Minibinder variants against an ArsR family regulator

The target is an ArsR family transcriptional regulator from Pseudomonas.

Target sequence: MSTTTHKLAVPIQAHGDQLTELTLRRPTPQEIRNIKVFPYVLGEDNRPVAETEAASKYIAVCAGIPPSSVNQLDIFDLNTLVWMVIGFFLKPATKAPDSEAPSN

Starting binder: SPEFVQANEDMLELIKEFAQGFSLLKLIRFRNFIRQMRANFRAEAEAAGGPTEDDRAWLLFLAQITAFLSALVERREAEEAQ

Backbone model:
């Protein structure tokens, strides 16, 4: 239901296909329990700072791609997707997302 | 929507579970962050013509998190004063 699509700057390979975009859904409670940490931590100014290793696990489950495909992401695409998954924890599912405007 | 409300309730229970392991400093930071996030969201909803029904549900969820964290901070402060 609540999904966000990101057009990749650099295509990746997943499940035997070349992907030029990823569609991310919000993680389930069980997936969050399995990963055990949020994709962000709070810095000294109480602003979220990406926790990239955890965020990469969220990208894999939310996009439905294996971790090896996440490892193929261009750094620009990775950064965008990291902030998209963090946004799932910071904004309600009912807001109309800007699929290309990550939350800072 | 009932799916949105259920998702918020599920996330609240996860936050309660995770927060039990936070240090006092981390609890205070998280509470302050959620409190500020609630204030910012309310202001944005007001600027957009007032909160929708789902906006009110989200604001309630953030208030519930804030109340839980505040109570936990108070308990931890009392324990550290021992």
């Amino acid at each position: 239901m609540s999904t966000t699509t990101h057009k990749l700057a650099v295509p990746i390979q997943a499940h035997g296909d070349q992907l030029t975009e990823l569609t991310l859904r919000r993680p389930t409670p069980q997936e969050i329990r399995n990963i055990k940490v949020f994709p962000y931590v709070l810095g000294e100014d109480n602003r979220p700072v990406a926790e990239t290793e955890a965020a990469s696990k969220y990208i894999a489950v939310c996009a439905g791609i294996p971790p090896s495909s996440v490892n193929q992401l261009d750094i620009f695409d990775l950064n965008t997707l990291v902030w998209m998954v963090i946004g799932f924890f910071l904004k309600p599912a009912t807001k109309a997302p800007d699929s290309e405007a990550p939350s800072n | 929507s009932p799916e949105f409300v259920q998702a918020n309730e599920d996330m609240l229970e996860l936050i309660k579970e995770f927060a039990q392991g936070f240090s006092l400093l981390k609890l205070i930071r998280f509470r302050n962050f959620i409190r500020q996030m609630r204030a910012n969201f309310r202001a944005e909803a007001e600027a957009a013509g007032g909160p929708t029904e789902d906006d009110r549900a989200w604001l309630l969820f953030l208030a519930q998190i804030t109340a839980f964290l505040s109570a936990l901070v108070e308990r931890r402060e009392a324990e550290e004063a021992q």

All structures and binding outcomes here are predictions, with no experimental measurement behind them.

1. N8Q+F18L. In the starting binder, the first baseline, N8 makes no lasting target contact and F18 on helix 1 rests against target I32, K36 and F38. The variant's predicted affinity falls sharply, and the baseline stands. No reliable bound structure emerges. Leucine may underfill the space left by the ring, though N8Q could also contribute.

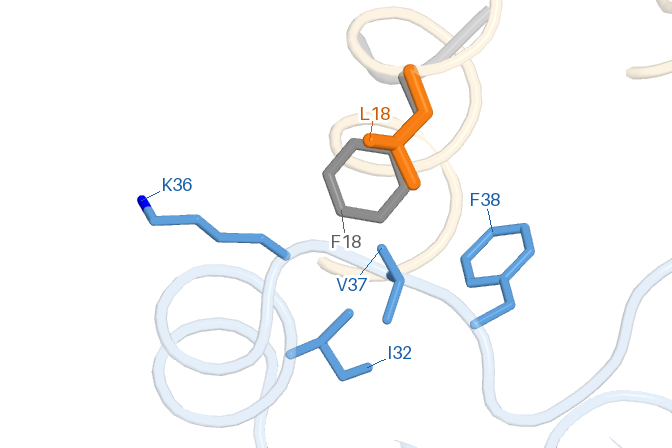
F18L beside target I32, K36, V37 and F38, with the old side chain gray, the new one orange and target residues blue. Throughout, dashed lines are the polar contacts of just the one model drawn; the text goes by what most predictions agree on, which may be fewer bonds.

2. L14I+F41Y. Binder L14 on helix 1 touches target P29, I32 and R33, while F41 on helix 2 meets target P92 and K95. Binding is expected to increase greatly, and this variant becomes the baseline. Both new residues keep the same partners. Isoleucine's branching may fit better, or tyrosine's hydroxyl may suit the nearby lysine, but the effects cannot be separated.

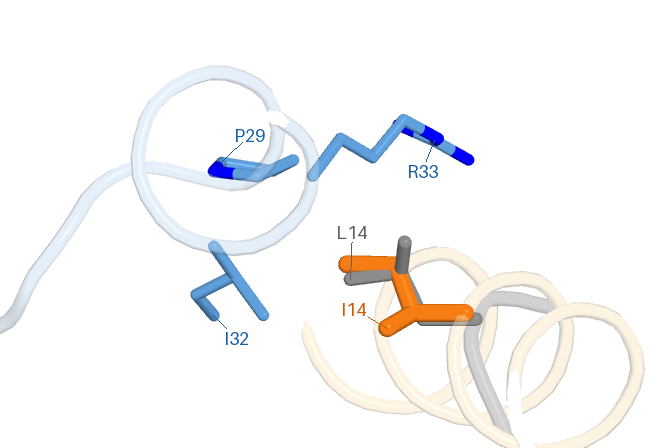
L14I beside target P29, I32 and R33.

3. M11V+F18E. On binder helix 1, M11 contacts target I32 and F89, and F18 now covers target I32, K36, V37 and F38. The prediction marks the pair as strongly affinity-reducing, so it is dropped. The binder cannot be placed with confidence. A carboxylate on a largely nonpolar patch is probably costly, and valine lacks methionine's reach.

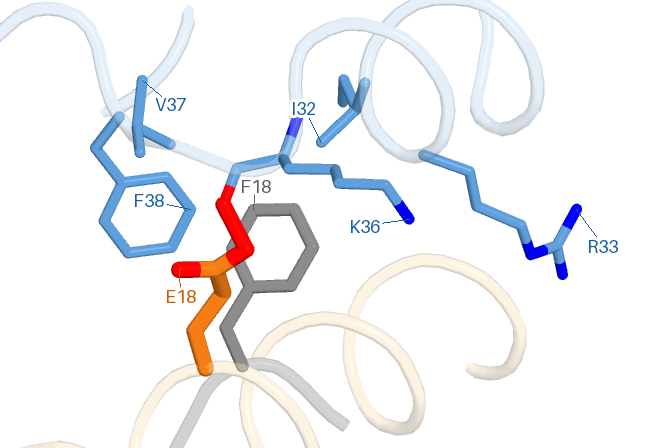
F18E beside target I32, R33, K36, V37 and F38.

4. F33A. Binder F33 on helix 2 lies against target L42, P48 and L90. The computed call on binding is highly unfavorable, and F33 stays. Alanine touches target L42 and N46 but misses P48 and L90, and binder F30 loses target F38. The large ring appears to fill a hydrophobic site and support neighboring packing.

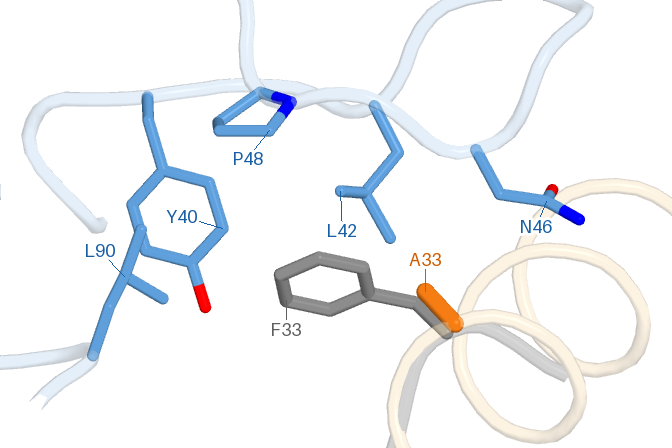
F33A beside target Y40, L42, N46, P48 and L90.

5. G21E+M37H. Binder G21 on helix 1 has no stable target partner, and M37 on helix 2 only grazes target L90. With these mutations, the binder is predicted to bind less avidly, so neither is kept. E21 finds no partner, while H37 packs against target L90 and hydrogen-bonds to its backbone. Binder R29 gains target L42, and binder F4 loses target A93. The new bond may not repay the cost of burying a polar ring or replacing glycine at a helix end.

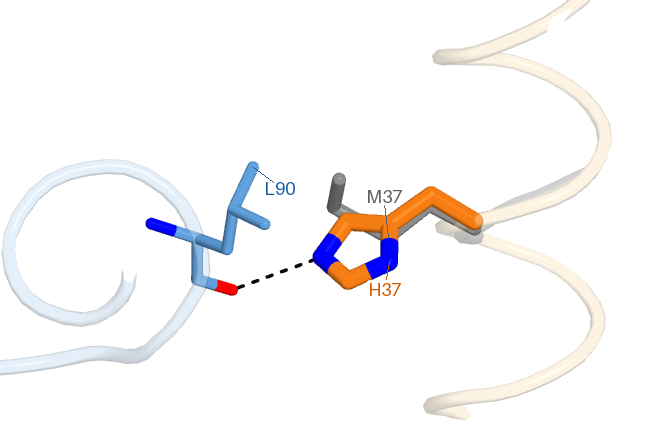
M37H beside target L90.

6. F18A+N32T. Binder F18 sits on target I32, K36, V37 and F38, and N32 on helix 2 brushes target N46. Modelled affinity decreases steeply, leaving the baseline unchanged. The bound arrangement is uncertain. Removing the ring is the likelier cause, given how little N32 touches, but the pair does not isolate it.

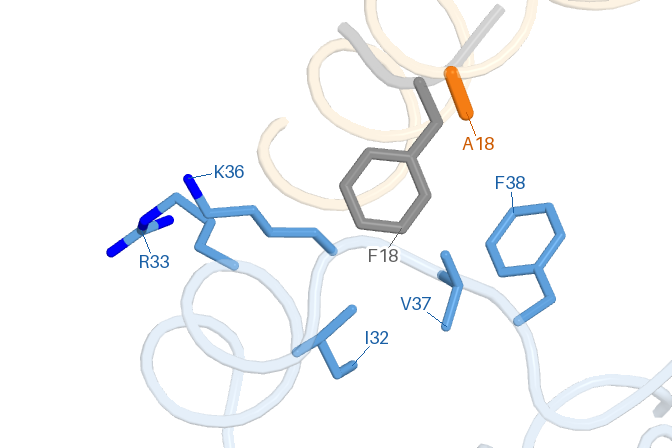
F18A beside target I32, R33, K36, V37 and F38.

7. E17Y+Y41Q. Binder E17 on helix 1 forms a salt bridge with target R33, and binder Y41 leans on target P92 and K95. Binding is expected to fall far below the baseline, and the variant is set aside. No dependable complex is obtained. The mutations remove both a complementary charge and a ring suited to packing against proline, and either loss could matter.

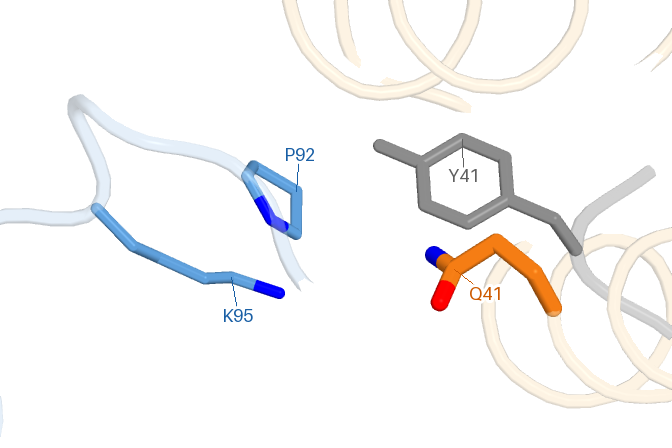
Y41Q beside target P92 and K95.

8. W58V. Binder W58 on helix 3 lies along target K91 and P92. The predicted annotation is strongly affinity-reducing, so tryptophan stays. Valine retains only target P92. Binder F4 and Y41 lose that proline, and binder I14 loses target R33. New contacts link binder F4 to target K95 and binder N8 to target A93, the latter including a backbone hydrogen bond. These apparently cannot replace an indole that helps seat the target loop.

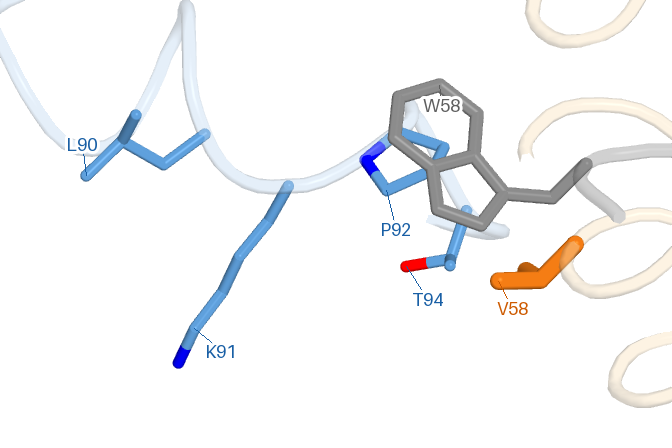
W58V beside target L90, K91, P92 and T94.

9. F18E+F30I. Binder F18 covers target I32, K36, V37 and F38, while F30 on helix 2 contacts target F38 and L42. The modelled effect on binding is very unfavorable, and the baseline holds. No binding mode is well defined. Taking two aromatic partners from target F38 while introducing a charge plausibly disrupts the hydrophobic cluster.

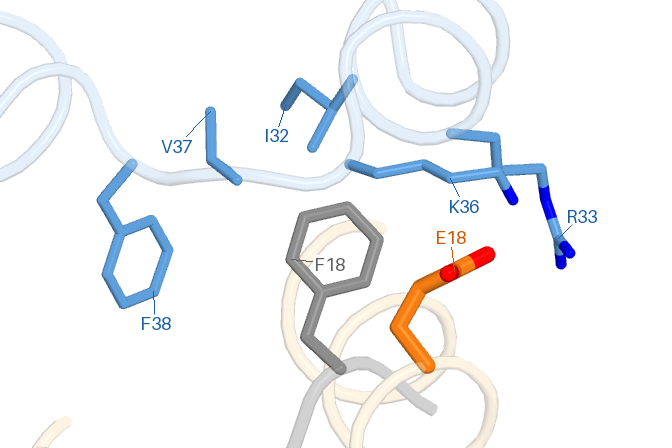
F18E beside target I32, R33, K36, V37 and F38.

10. M11I+F30Q. Binder M11 reaches target I32 and F89, and binder F30 meets target F38 and L42. The variant is predicted to bind much less avidly and is discarded. I11 only skims target I32. Q30 keeps target L42 and hydrogen-bonds to Y40 but loses F38, and binder F4 loses target A93. The polar bond seems a poor trade for packing against two target phenylalanines.

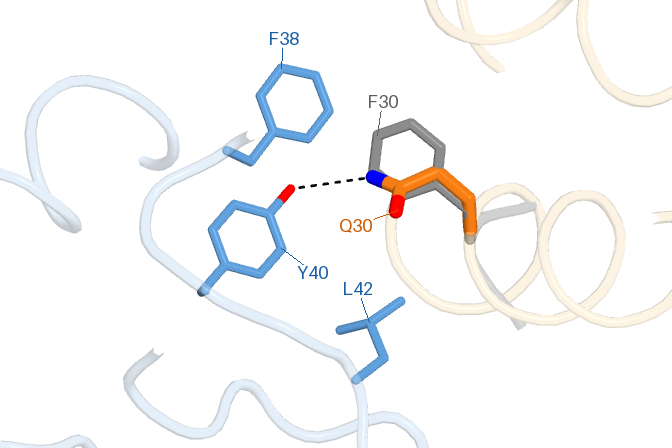
F30Q beside target F38, Y40 and L42.

11. E9R. Binder E9 on helix 1 has no persistent contact with the target. Computed affinity decreases, so glutamate remains. Arginine has none either, and contacts do not explain the result. Charge reversal might disturb the helix or weaken long-range attraction to this lysine-rich site.

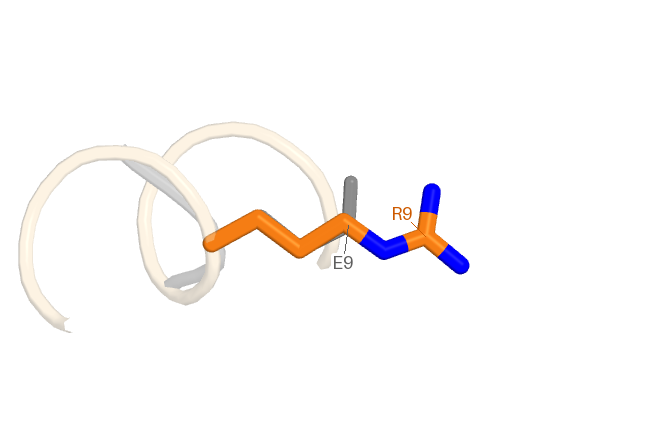
E9R, with no target residue near enough to draw.

12. I14L+E17D. Binder I14 touches target P29, I32 and R33, and binder E17 pairs with that same arginine. Binding is expected to decrease greatly relative to the baseline, which is retained. Leucine keeps the same partners and aspartate still forms the salt bridge, so the cause may lie in finer geometry. The result fits a preference for isoleucine in variant 2, but the shorter acid could equally be responsible.

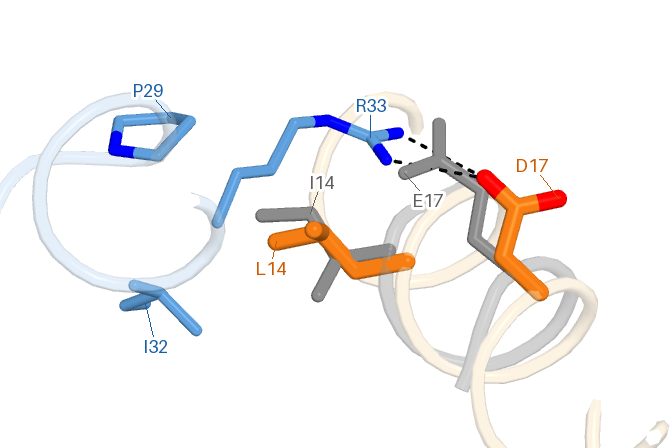
I14L+E17D beside target P29, I32 and R33.

13. I15T. Binder I15 on helix 1 makes only glancing contact with target F38. The mutation is predicted to be affinity-enhancing and joins the baseline. Threonine packs more fully against target F38, perhaps because its smaller branched side chain lets the ring settle closer.

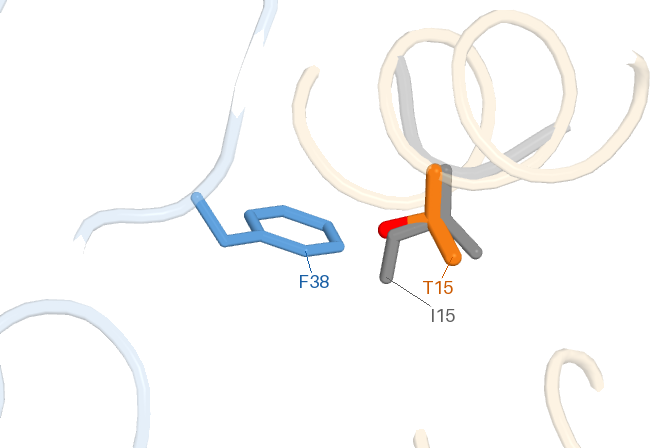
I15T beside target F38.

14. E13D+Y41I. Binder E13 on helix 1 lightly touches target R33, and binder Y41 rests on target P92 and K95. The computed call is strongly unfavorable for binding, and neither mutation is carried forward. D13 keeps its light contact, but I41 loses both partners, and the salt bridge from binder D55 to target K95 disappears. Loss of the aromatic ring is the more plausible cause, although it is not tested alone.

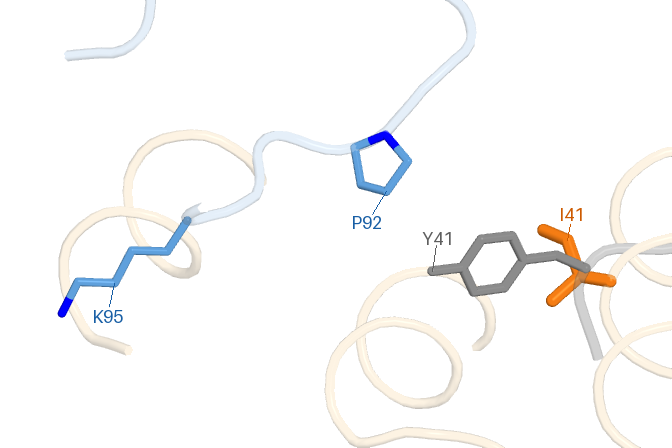
Y41I beside target P92 and K95.

15. I65T. Binder I65 on helix 3 makes no sustained target contact. With threonine here, the binder is expected to hold the target less tightly, so the baseline stays. T65 also lacks a partner, yet binder D54 loses target T94 and binder D55 loses its salt bridge to target K95. This suggests an indirect effect through the positioning of helix 3.

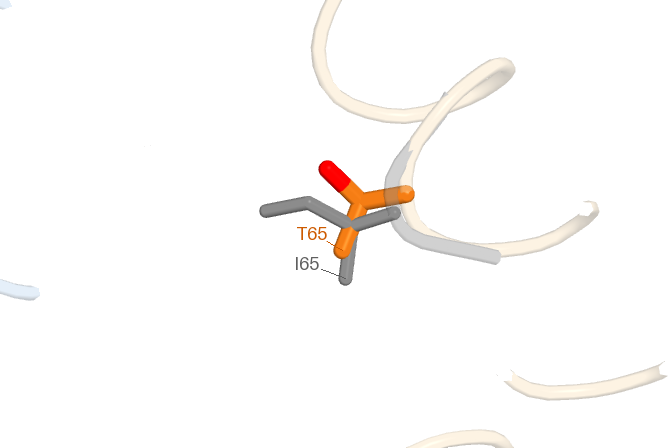
I65T, with no target residue near enough to draw.

16. F18L+F33M. Binder F18 spans target I32, K36, V37 and F38, and binder F33 contacts target L42, P48 and L90. Predicted affinity drops markedly, and the pair is rejected. L18 keeps only target K36 and F38, M33 sits against target Y40, L42 and N46, and binder T15 loses target F38. Hydrophobicity without the rings' shape seems insufficient at one or both positions.

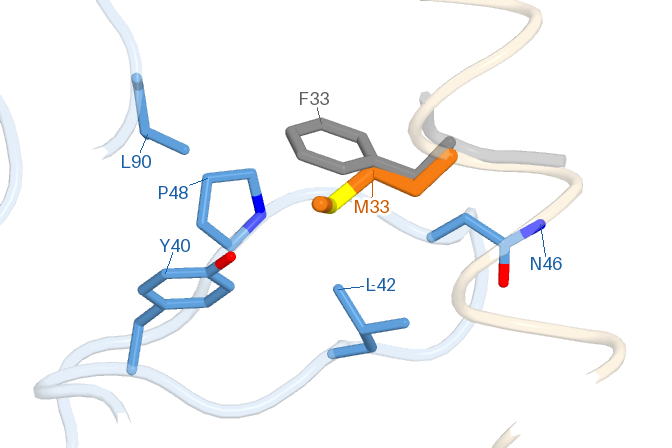
F33M beside target Y40, L42, N46, P48 and L90.

17. F22W+I65T. Binder F22, in the loop after helix 1, touches target F38, while binder I65 has no regular target partner. Binding is expected to increase over the baseline, and both mutations are kept. W22 still contacts target F38, and T65 remains without a partner. Binder F18 gains target R33, binder F30 gains target Y40, and binder Y41 hydrogen-bonds to target K95, though binder T15 loses target F38. Since I65T alone is unfavorable on the same baseline, the gain points to F22W, whose larger ring may adjust how the target sits.

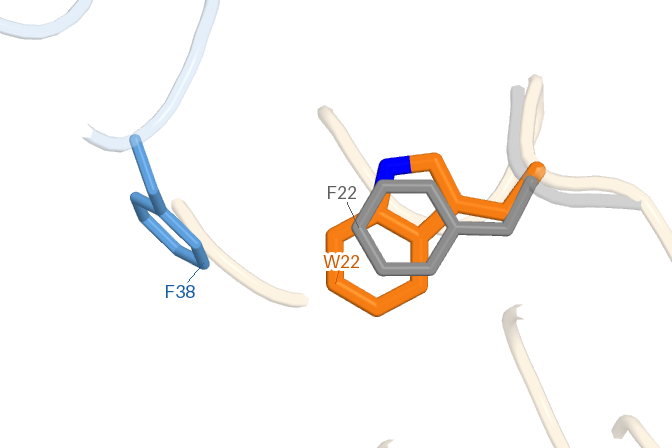
F22W beside target F38.

The best design is variant 17, carrying L14I+I15T+F22W+F41Y+I65T. Its interface is confidently modelled, and it is predicted to bind far better than the starting binder.

Final sequence: SPEFVQANEDMLEITKEFAQGWSLLKLIRFRNFIRQMRANYRAEAEAAGGPTEDDRAWLLFLAQTTAFLSALVERREAEEAQ

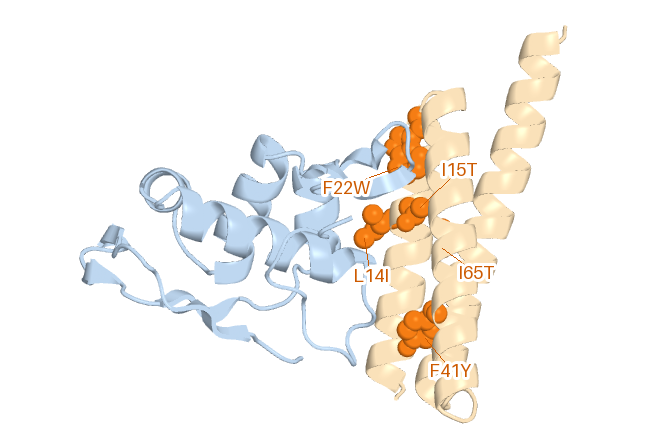
The final complex, with the target pale blue, the binder pale orange and side chains that differ from the start as orange spheres.

The predictions favor a binder that meets this target with aromatic rings. Binder F18, W22 and F30 gather around target F38, binder F33 spans target L42, P48 and L90, and binder Y41 and W58 hold the target loop around P92. On helix 1, they favor M11 against target F89, I14 with E17 near target R33, and threonine over isoleucine at position 15. Single mutations support F33, W58 and T15, whereas most other preferences rest on paired changes.

The predictions argue against replacing the interface rings with smaller, aliphatic or charged side chains, and against trading nonpolar packing for a hydrogen bond. They also favor keeping the acid at binder position 9 and treating position 65 cautiously, even though neither steadily touches the target.